Editing a nanobody against a DUF7662 domain

The starting design was a 122-residue nanobody that sat against a DUF7662 domain-containing protein from Bacillaceae, using all three CDR loops and part of its framework. All structures and outcomes here are computed predictions, unchecked by experiment.

Target: MPKISVYLPLSHYLEQQVSAGKSLVKLSFNEIENLIKGELPPTARNNRNWWANSYNEKSRQCSAWLDYNWIKEDVKLKEEYVVFRYKT

Starting design: QVQLQESGGGLVQAGGSLRLSCAASGTLSNILFMGWYRQAPGKEREFVATINRRGGTAYADSVKGRFTISRDNAKNTVYLQMNSLKPEDTAVYYCAVEKAAGYDSDDIREYWGQGTQVTVSS

Predicted structure:
């Protein structure tokens, strides 16, 4: 059963971007933390699998972008950013 | 691994309606999006509509309010209801599926149907 996601502000931000006509968005991990008003978990910062475009049984964080028609296109852990592309 | 079969195309008068269907078979785990694209002669293939795993939809501006995408999960089938059809909608319509290549993979695999012709007469 899904609960209210701490990542909903990321989803909202992505919705605003597509409404503004943007289909490619680069966000630093710090920018994401500012959006959610909290810290990304250590796994998000250290394991690219956290950002996978694939639902798994233990975690649903990808619903924050996939459910809103965005795909994670790239993640750079060392450079600390993620790239999202709108599904068109 | 994913096979797509479109149906429902044909000839229709302007203002009319058609419903396209796309049945998916094969290895259907990790499907992220199902959707429709179209291509008119001499033009690039263009996005029409998509539906995500949770039922959220997106449409090209040119079809908003006239076309509705939906799906039947029990049949692994996606539909495109096309109303108020215009001659400009004439094209071959392709069903597409995007799935994750695996649990931990960043790869997205695209699968395409053969297409179904839609012709709208004035």
């Amino acid at each position: 059963m899904p609960k209210i996601s701490v990542y909903l502000p990321l989803s909202h931000y992505l919705e605003q971007q597509v409404s503004a006509g943007k289909s490619l968005v680069k966000l630093s991990f710090n920018e994401i933390e500012n959006l959610i008003k909290g810290e990304l978990p250590p796994t998000a910062r250290n394991n690219r699998n956290w950002w996978a475009n694939s639902y798994n049984e233990k975690s649903r964080q990808c619903s924050a972008w996939l459910d809103y028609n965005w795909i994670k296109e790239d993640v750079k852990l060392k450079e600390e950013y993620v790239v999202f592309r709108y599904k068109t | 691994q994913v096979q797509l079969q479109e149906s429902g195309g044909g000839l229709v008068q302007a203002g009319g309606s058609l419903r396209l269907s796309c049945a998916a078979s094969g290895t259907l785990s990790n499907i992220l999006f199902m959707g429709w694209y179209r291509q008119a002669p001499g033009k690039e293939r263009e996005f029409v509509a998509t539906i995500n795993r949770r039922g959220g939809t997106a449409y090209a501006d040119s079809v908003k309010g006239r076309f509705t995408i939906s799906r039947d999960n029990a049949k692994n089938t996606v539909y495109l209801q096309m109303n108020s059809l215009k001659p400009e909608d004439t094209a071959v319509y392709y069903c597409a599926v995007e799935k994750a290549a695996g649990y931990d993979s960043d790869d997205i695999r695209e699968y395409w149907g053969q297409g179904t012709q839609v012709t709208v007469s004035s």

Numbering is sequential along each chain, not by an antibody scheme. CDR1 lay against the target's L66 and I71, CDR2 met its Y55, D67 and N69, and CDR3 carried acids toward its R48, K72 and K87. The framework reached the target's K87 and T88. Each mutant was made from the best design so far, called the parent, and compared with it.

R54->Y replaced a CDR2 arginine salt-bridged to the target's D67. This edit in the binder was predicted to weaken binding greatly. No reliable pose emerged. The charge pair was gone, and a rigid ring may have fitted poorly there.

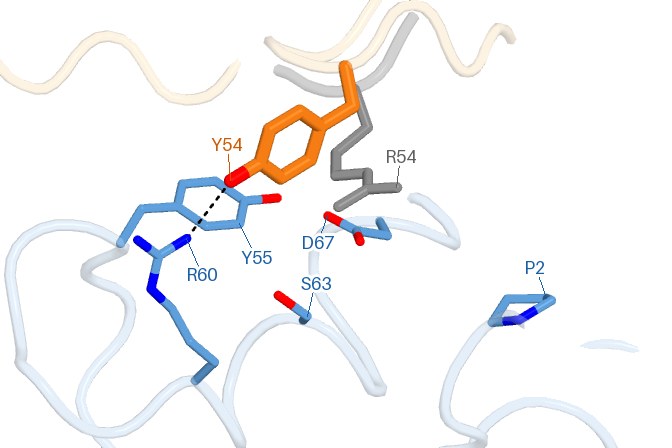
R54->Y near the target's Y55, R60 and D67, with the old side chain gray, the new one orange and target residues blue. Each close-up shows one of several predicted models, with close polar atoms joined by dashes; the text counts only contacts that most of the models share.

D106->E lengthened a CDR3 acid that paired with the target's R48 and K72. Upon this edit, the modelled complex formed far less readily, with no dependable pose. The charge was unchanged, so the acid's reach probably mattered.

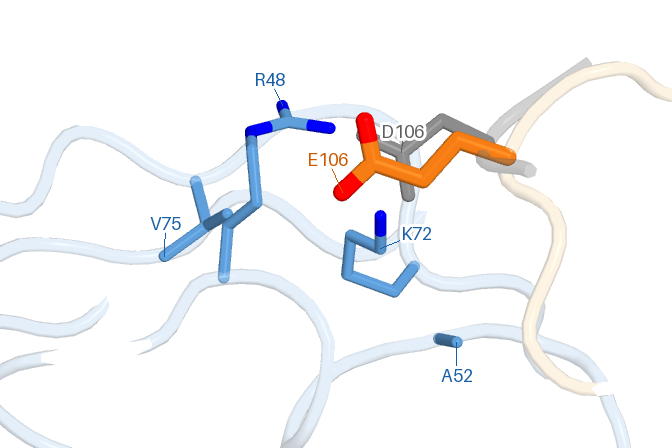
D106->E, laid onto the parent's pose, near the target's R48 and K72.

Y103->D changed a CDR3 tyrosine that only grazed the target's A52 and N56. If tested, this mutant was expected to come out behind the parent. Its placement was uncertain, and such faint contacts did not explain the loss.

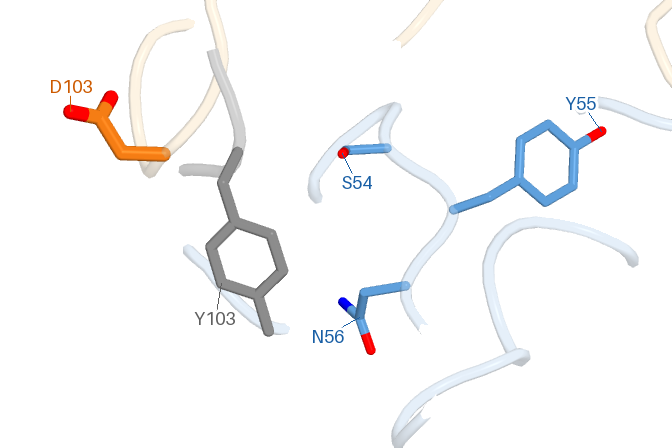
Y103->D near the target's S54, Y55 and N56.

E98->R + I108->T altered two CDR3 residues, an acid paired with the target's K87 and an isoleucine resting on its I71. In silico, the pair lowered affinity sharply and left no credible pose. Charge repulsion or lost nonpolar contact could have been responsible.

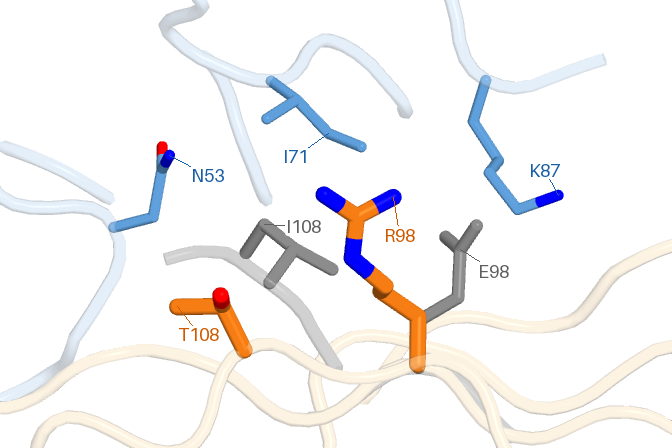
E98->R + I108->T, laid onto the parent's pose, near the target's I71 and K87.

R54->Y + I108->P changed the residues touching the target's D67 and I71, respectively. These edits in the binder were predicted to weaken binding severely, with no settled pose. The tyrosine had done that alone, so the proline's effect stayed unknown.

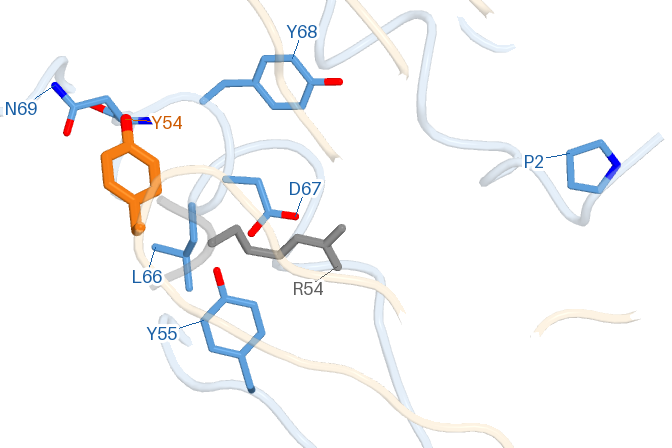
R54->Y near the target's Y55, D67 and N69.

Y103->S put a small polar residue in place of the ring skimming the target's A52 and N56. Upon this edit, the predicted complex formed much less readily and had no clear arrangement. Since aspartate also lost ground, the tyrosine may have supported the shape of CDR3.

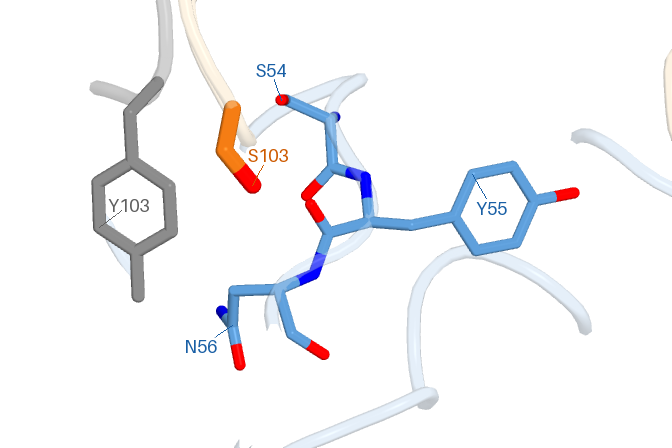
Y103->S, laid onto the parent's pose, near the target's S54, Y55 and N56.

L32->F enlarged a CDR1 leucine lying against the target's N53 and L66. If tested, the mutant was expected to fall far behind the parent. It could not be placed reliably, perhaps because the ring was too bulky for the space.

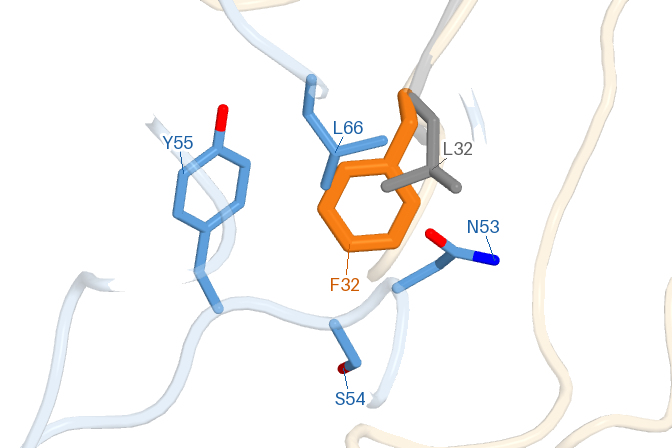
L32->F, laid onto the parent's pose, near the target's N53, Y55 and L66.

F33->M replaced the CDR1 ring nestled among the target's L66, N69, I71 and K87. In silico, affinity dropped steeply and the pose became uncertain. Methionine is nonpolar too, but a flexible chain probably could not stand in for a broad, flat ring.

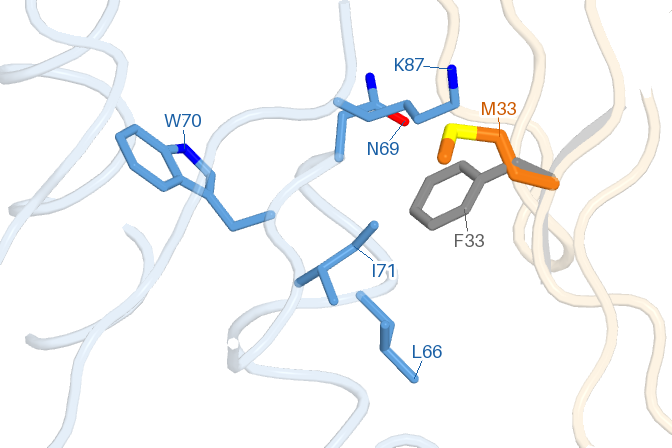
F33->M, laid onto the parent's pose, near the target's L66, N69, I71 and K87.

G56->R added a side chain to a CDR2 glycine that scarcely met the target's N69. This edit in the binder was predicted to strengthen binding. The arginine formed a salt bridge with the target's E15 and lay against its Y68 and N69, apparently reaching unused surface. This mutant became the parent.

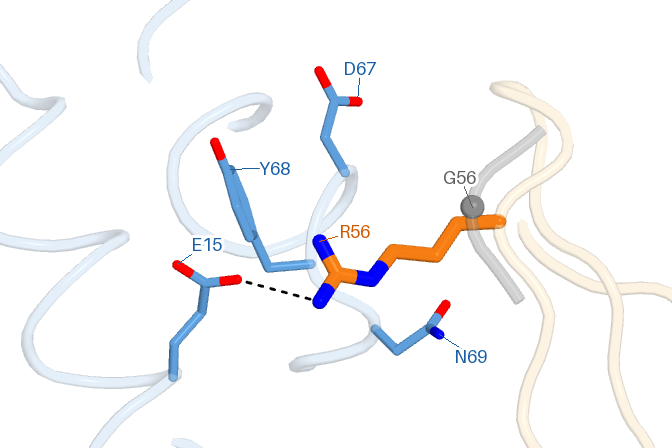
G56->R near the target's E15, Y68 and N69.

R53->K swapped one basic residue for another where CDR2 leaned on the target's Y55. Upon this edit, the modelled complex formed about as readily. Lysine kept that contact, suggesting either long chain could serve, although the binder's Y103 lost touch with the target's N49. The parent was kept.

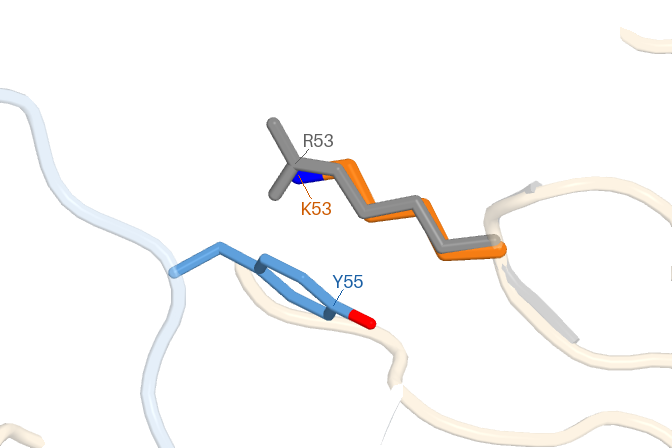
R53->K beside the target's Y55.

L32->Q introduced an amide at the leucine, which in this parent touched the target's N53 and Y55. If tested, the mutant was expected to trail the parent badly. No trustworthy pose was found. Taken with the phenylalanine result, this suggested that both nonpolar character and modest size mattered.

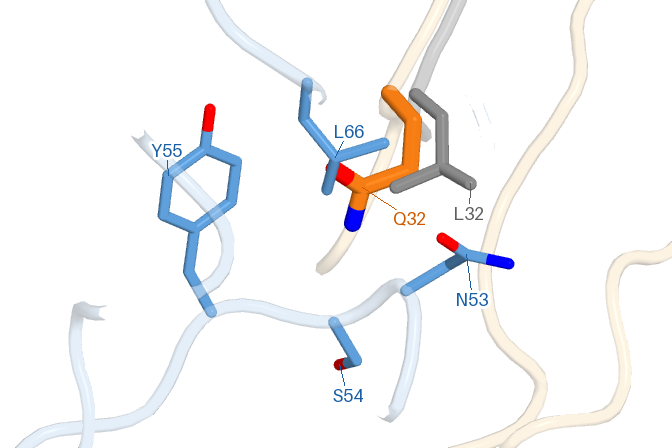
L32->Q near the target's N53, Y55 and L66.

F33->N put a small polar residue in place of the ring contacting the target's N69, I71 and K87. In silico, this cut affinity heavily and left the pose unresolved. Like methionine, asparagine probably failed to cover the same surface.

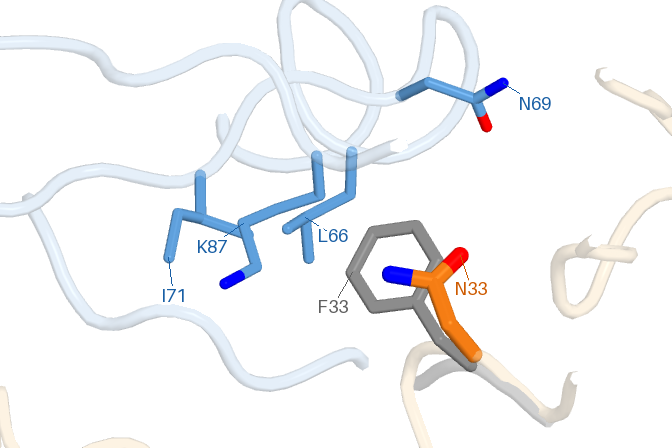
F33->N near the target's L66, N69, I71 and K87.

E98->R + S105->N changed the acid paired with the target's K87 and a CDR3 serine brushing its K72. These edits in the binder were predicted to weaken binding markedly, with no convincing pose. Both mutants carrying R98 fared badly, consistent with repulsion from the target's K87, though that edit was never made alone.

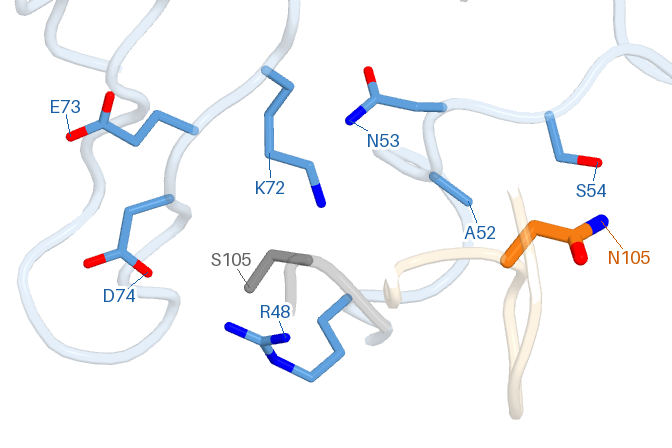
S105->N, laid onto the parent's pose, near the target's R48, A52 and K72.

R54->V shortened and neutralized the residue salt-bridged to the target's D67. Upon this edit, the predicted complex formed more readily. Valine still rested against D67, while the binder's R56 gave up its bridge to the target's E15 and hydrogen-bonded to the D67 backbone. The charge at 54 was thus dispensable in this parent, and a compact residue may have let CDR2 settle closer. The edit was carried forward.

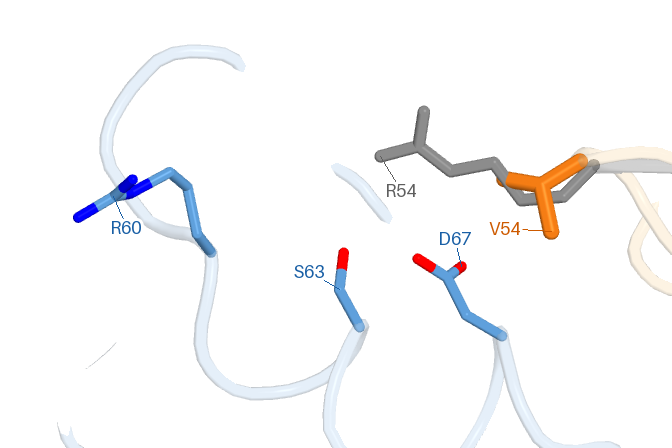
R54->V near the target's R60, S63 and D67.

F33->H + I108->M altered the ring among the target's L66, N69, I71 and K87 and the isoleucine on its N53 and I71. If tested, this mutant was expected to finish well behind the parent, and its pose was doubtful. Histidine's smaller, polar ring fitted the pattern of losses at 33, but methionine may have contributed.

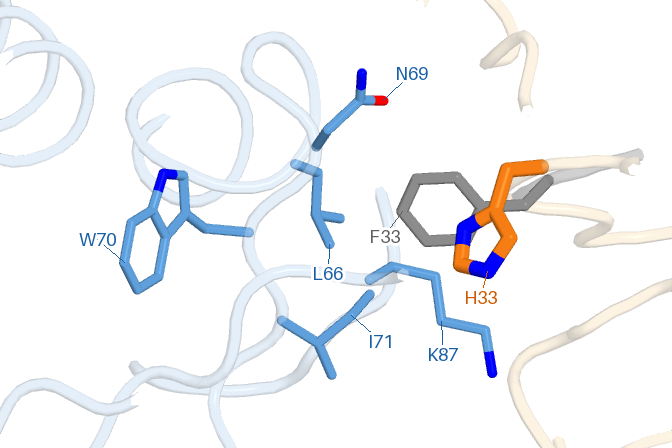
F33->H near the target's L66, N69, I71 and K87.

N52->I + I108->R replaced a CDR2 asparagine hydrogen-bonded to the target's N69 and the backbone of its L66 and D67, plus the isoleucine on its N53 and I71. In silico, affinity fell drastically, with no reliable placement. Isoleucine's side chain cannot hydrogen-bond and arginine brought charge to a largely nonpolar contact, so either could have been the cause.

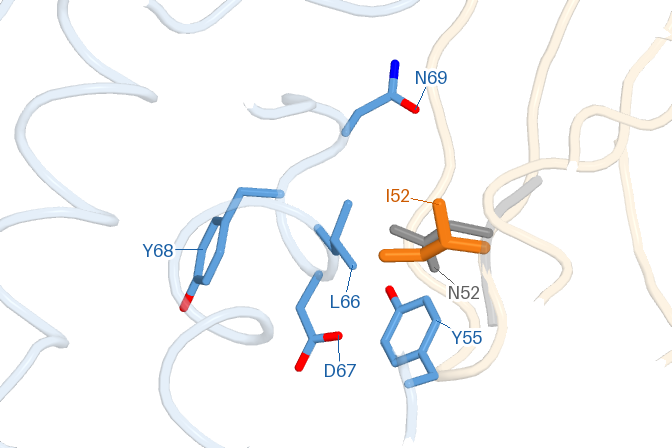
N52->I near the target's L66, D67 and N69.

E98->D + S105->I shortened the acid paired with the target's K87 and enlarged the serine, now just touching its A52. These edits in the binder were predicted to strengthen binding. Aspartate kept the salt bridge, and isoleucine settled against the target's R48, plausibly using the nonpolar stretch of that side chain. Neither edit could be credited alone, and both passed into the new parent.

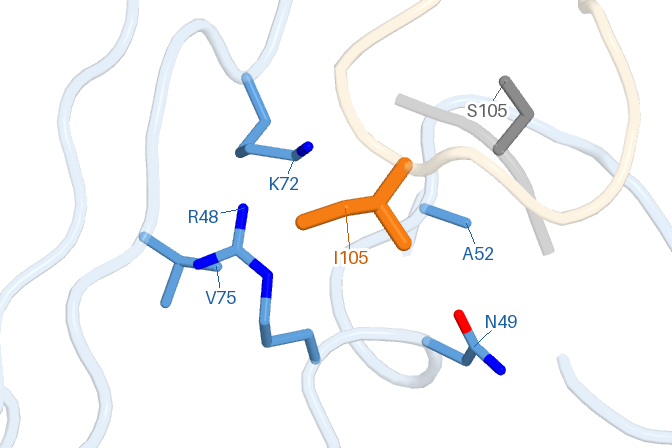
S105->I near the target's R48, A52 and K72.

T57->I changed a CDR2 threonine that by now had only marginal contact with the target's N69. Upon this edit, the modelled complex formed about as readily. Isoleucine hardly reached N69 either, which probably explained the tie, though the binder's Y37 lost a hydrogen bond to the backbone of the target's T88. The parent stayed.

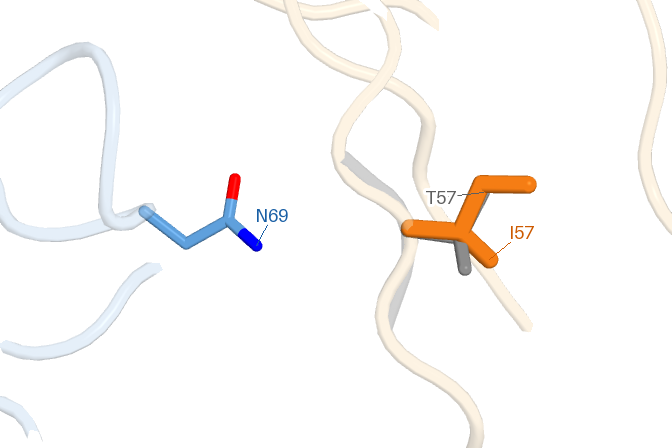
T57->I beside the target's N69.

V54->Y put a ring in place of the valine on the target's D67. If tested, the mutant was expected to come out behind the parent. Tyrosine touched the target's Y55 and D67, and the binder's R56 gained contact with the target's N69, so the contacts did not explain the loss. As before, the ring may have been an awkward fit, and valine was retained.

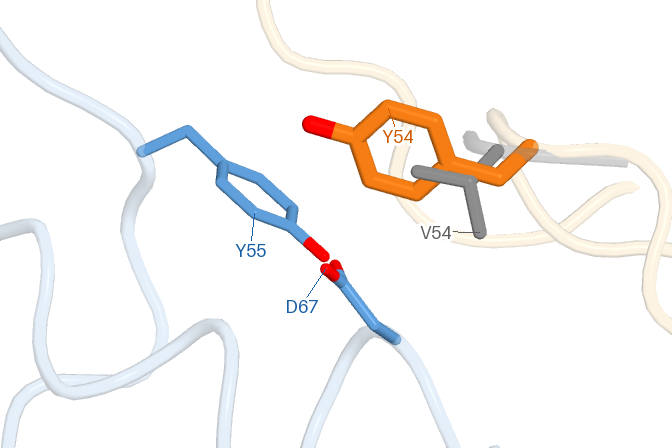
V54->Y near the target's Y55 and D67.

The best design carried R54->V + G56->R + E98->D + S105->I. It was predicted to bind far better than the starting design, with a confidently modelled interface.

Final design: QVQLQESGGGLVQAGGSLRLSCAASGTLSNILFMGWYRQAPGKEREFVATINRVGRTAYADSVKGRFTISRDNAKNTVYLQMNSLKPEDTAVYYCAVDKAAGYDIDDIREYWGQGTQVTVSS

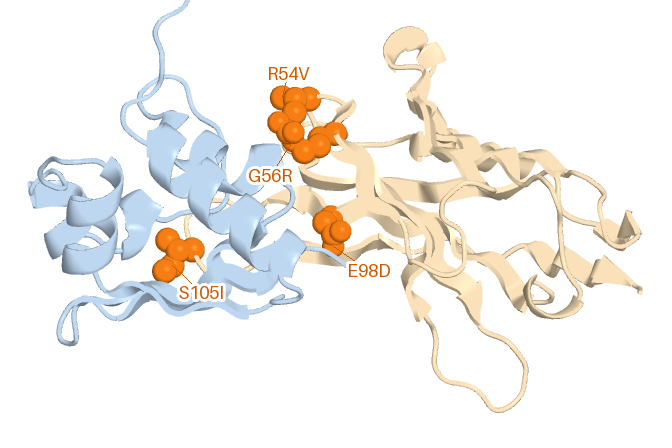
The final complex, with the target pale blue, the binder pale orange and the side chains that differ from the start as orange spheres.

Against this target, the predictions favor a closely fitted nonpolar core: phenylalanine at binder position 33 among the target's L66, N69, I71 and K87, and leucine at 32 against its Y55 and L66. Isoleucine at 108 covers the target's I71, and asparagine at 52 hydrogen-bonds to its N69 and nearby backbone, though neither was changed alone. Around the helical stretch at the target's D67 and Y68, they favor compact valine at 54 and arginine at 56, with either arginine or lysine at 53 against its Y55.

In CDR3, the predictions favor an acid at 98 for the target's K87, aspartate at 106 for its K72, and tyrosine at 103. Isoleucine at 105, against the target's R48, was favored together with aspartate at 98. They argue against replacing the ring at 33, a bulky or polar residue at 32, tyrosine at 54, small polar residues at 103, a longer acid at 106 and, less certainly, a positive charge at 98.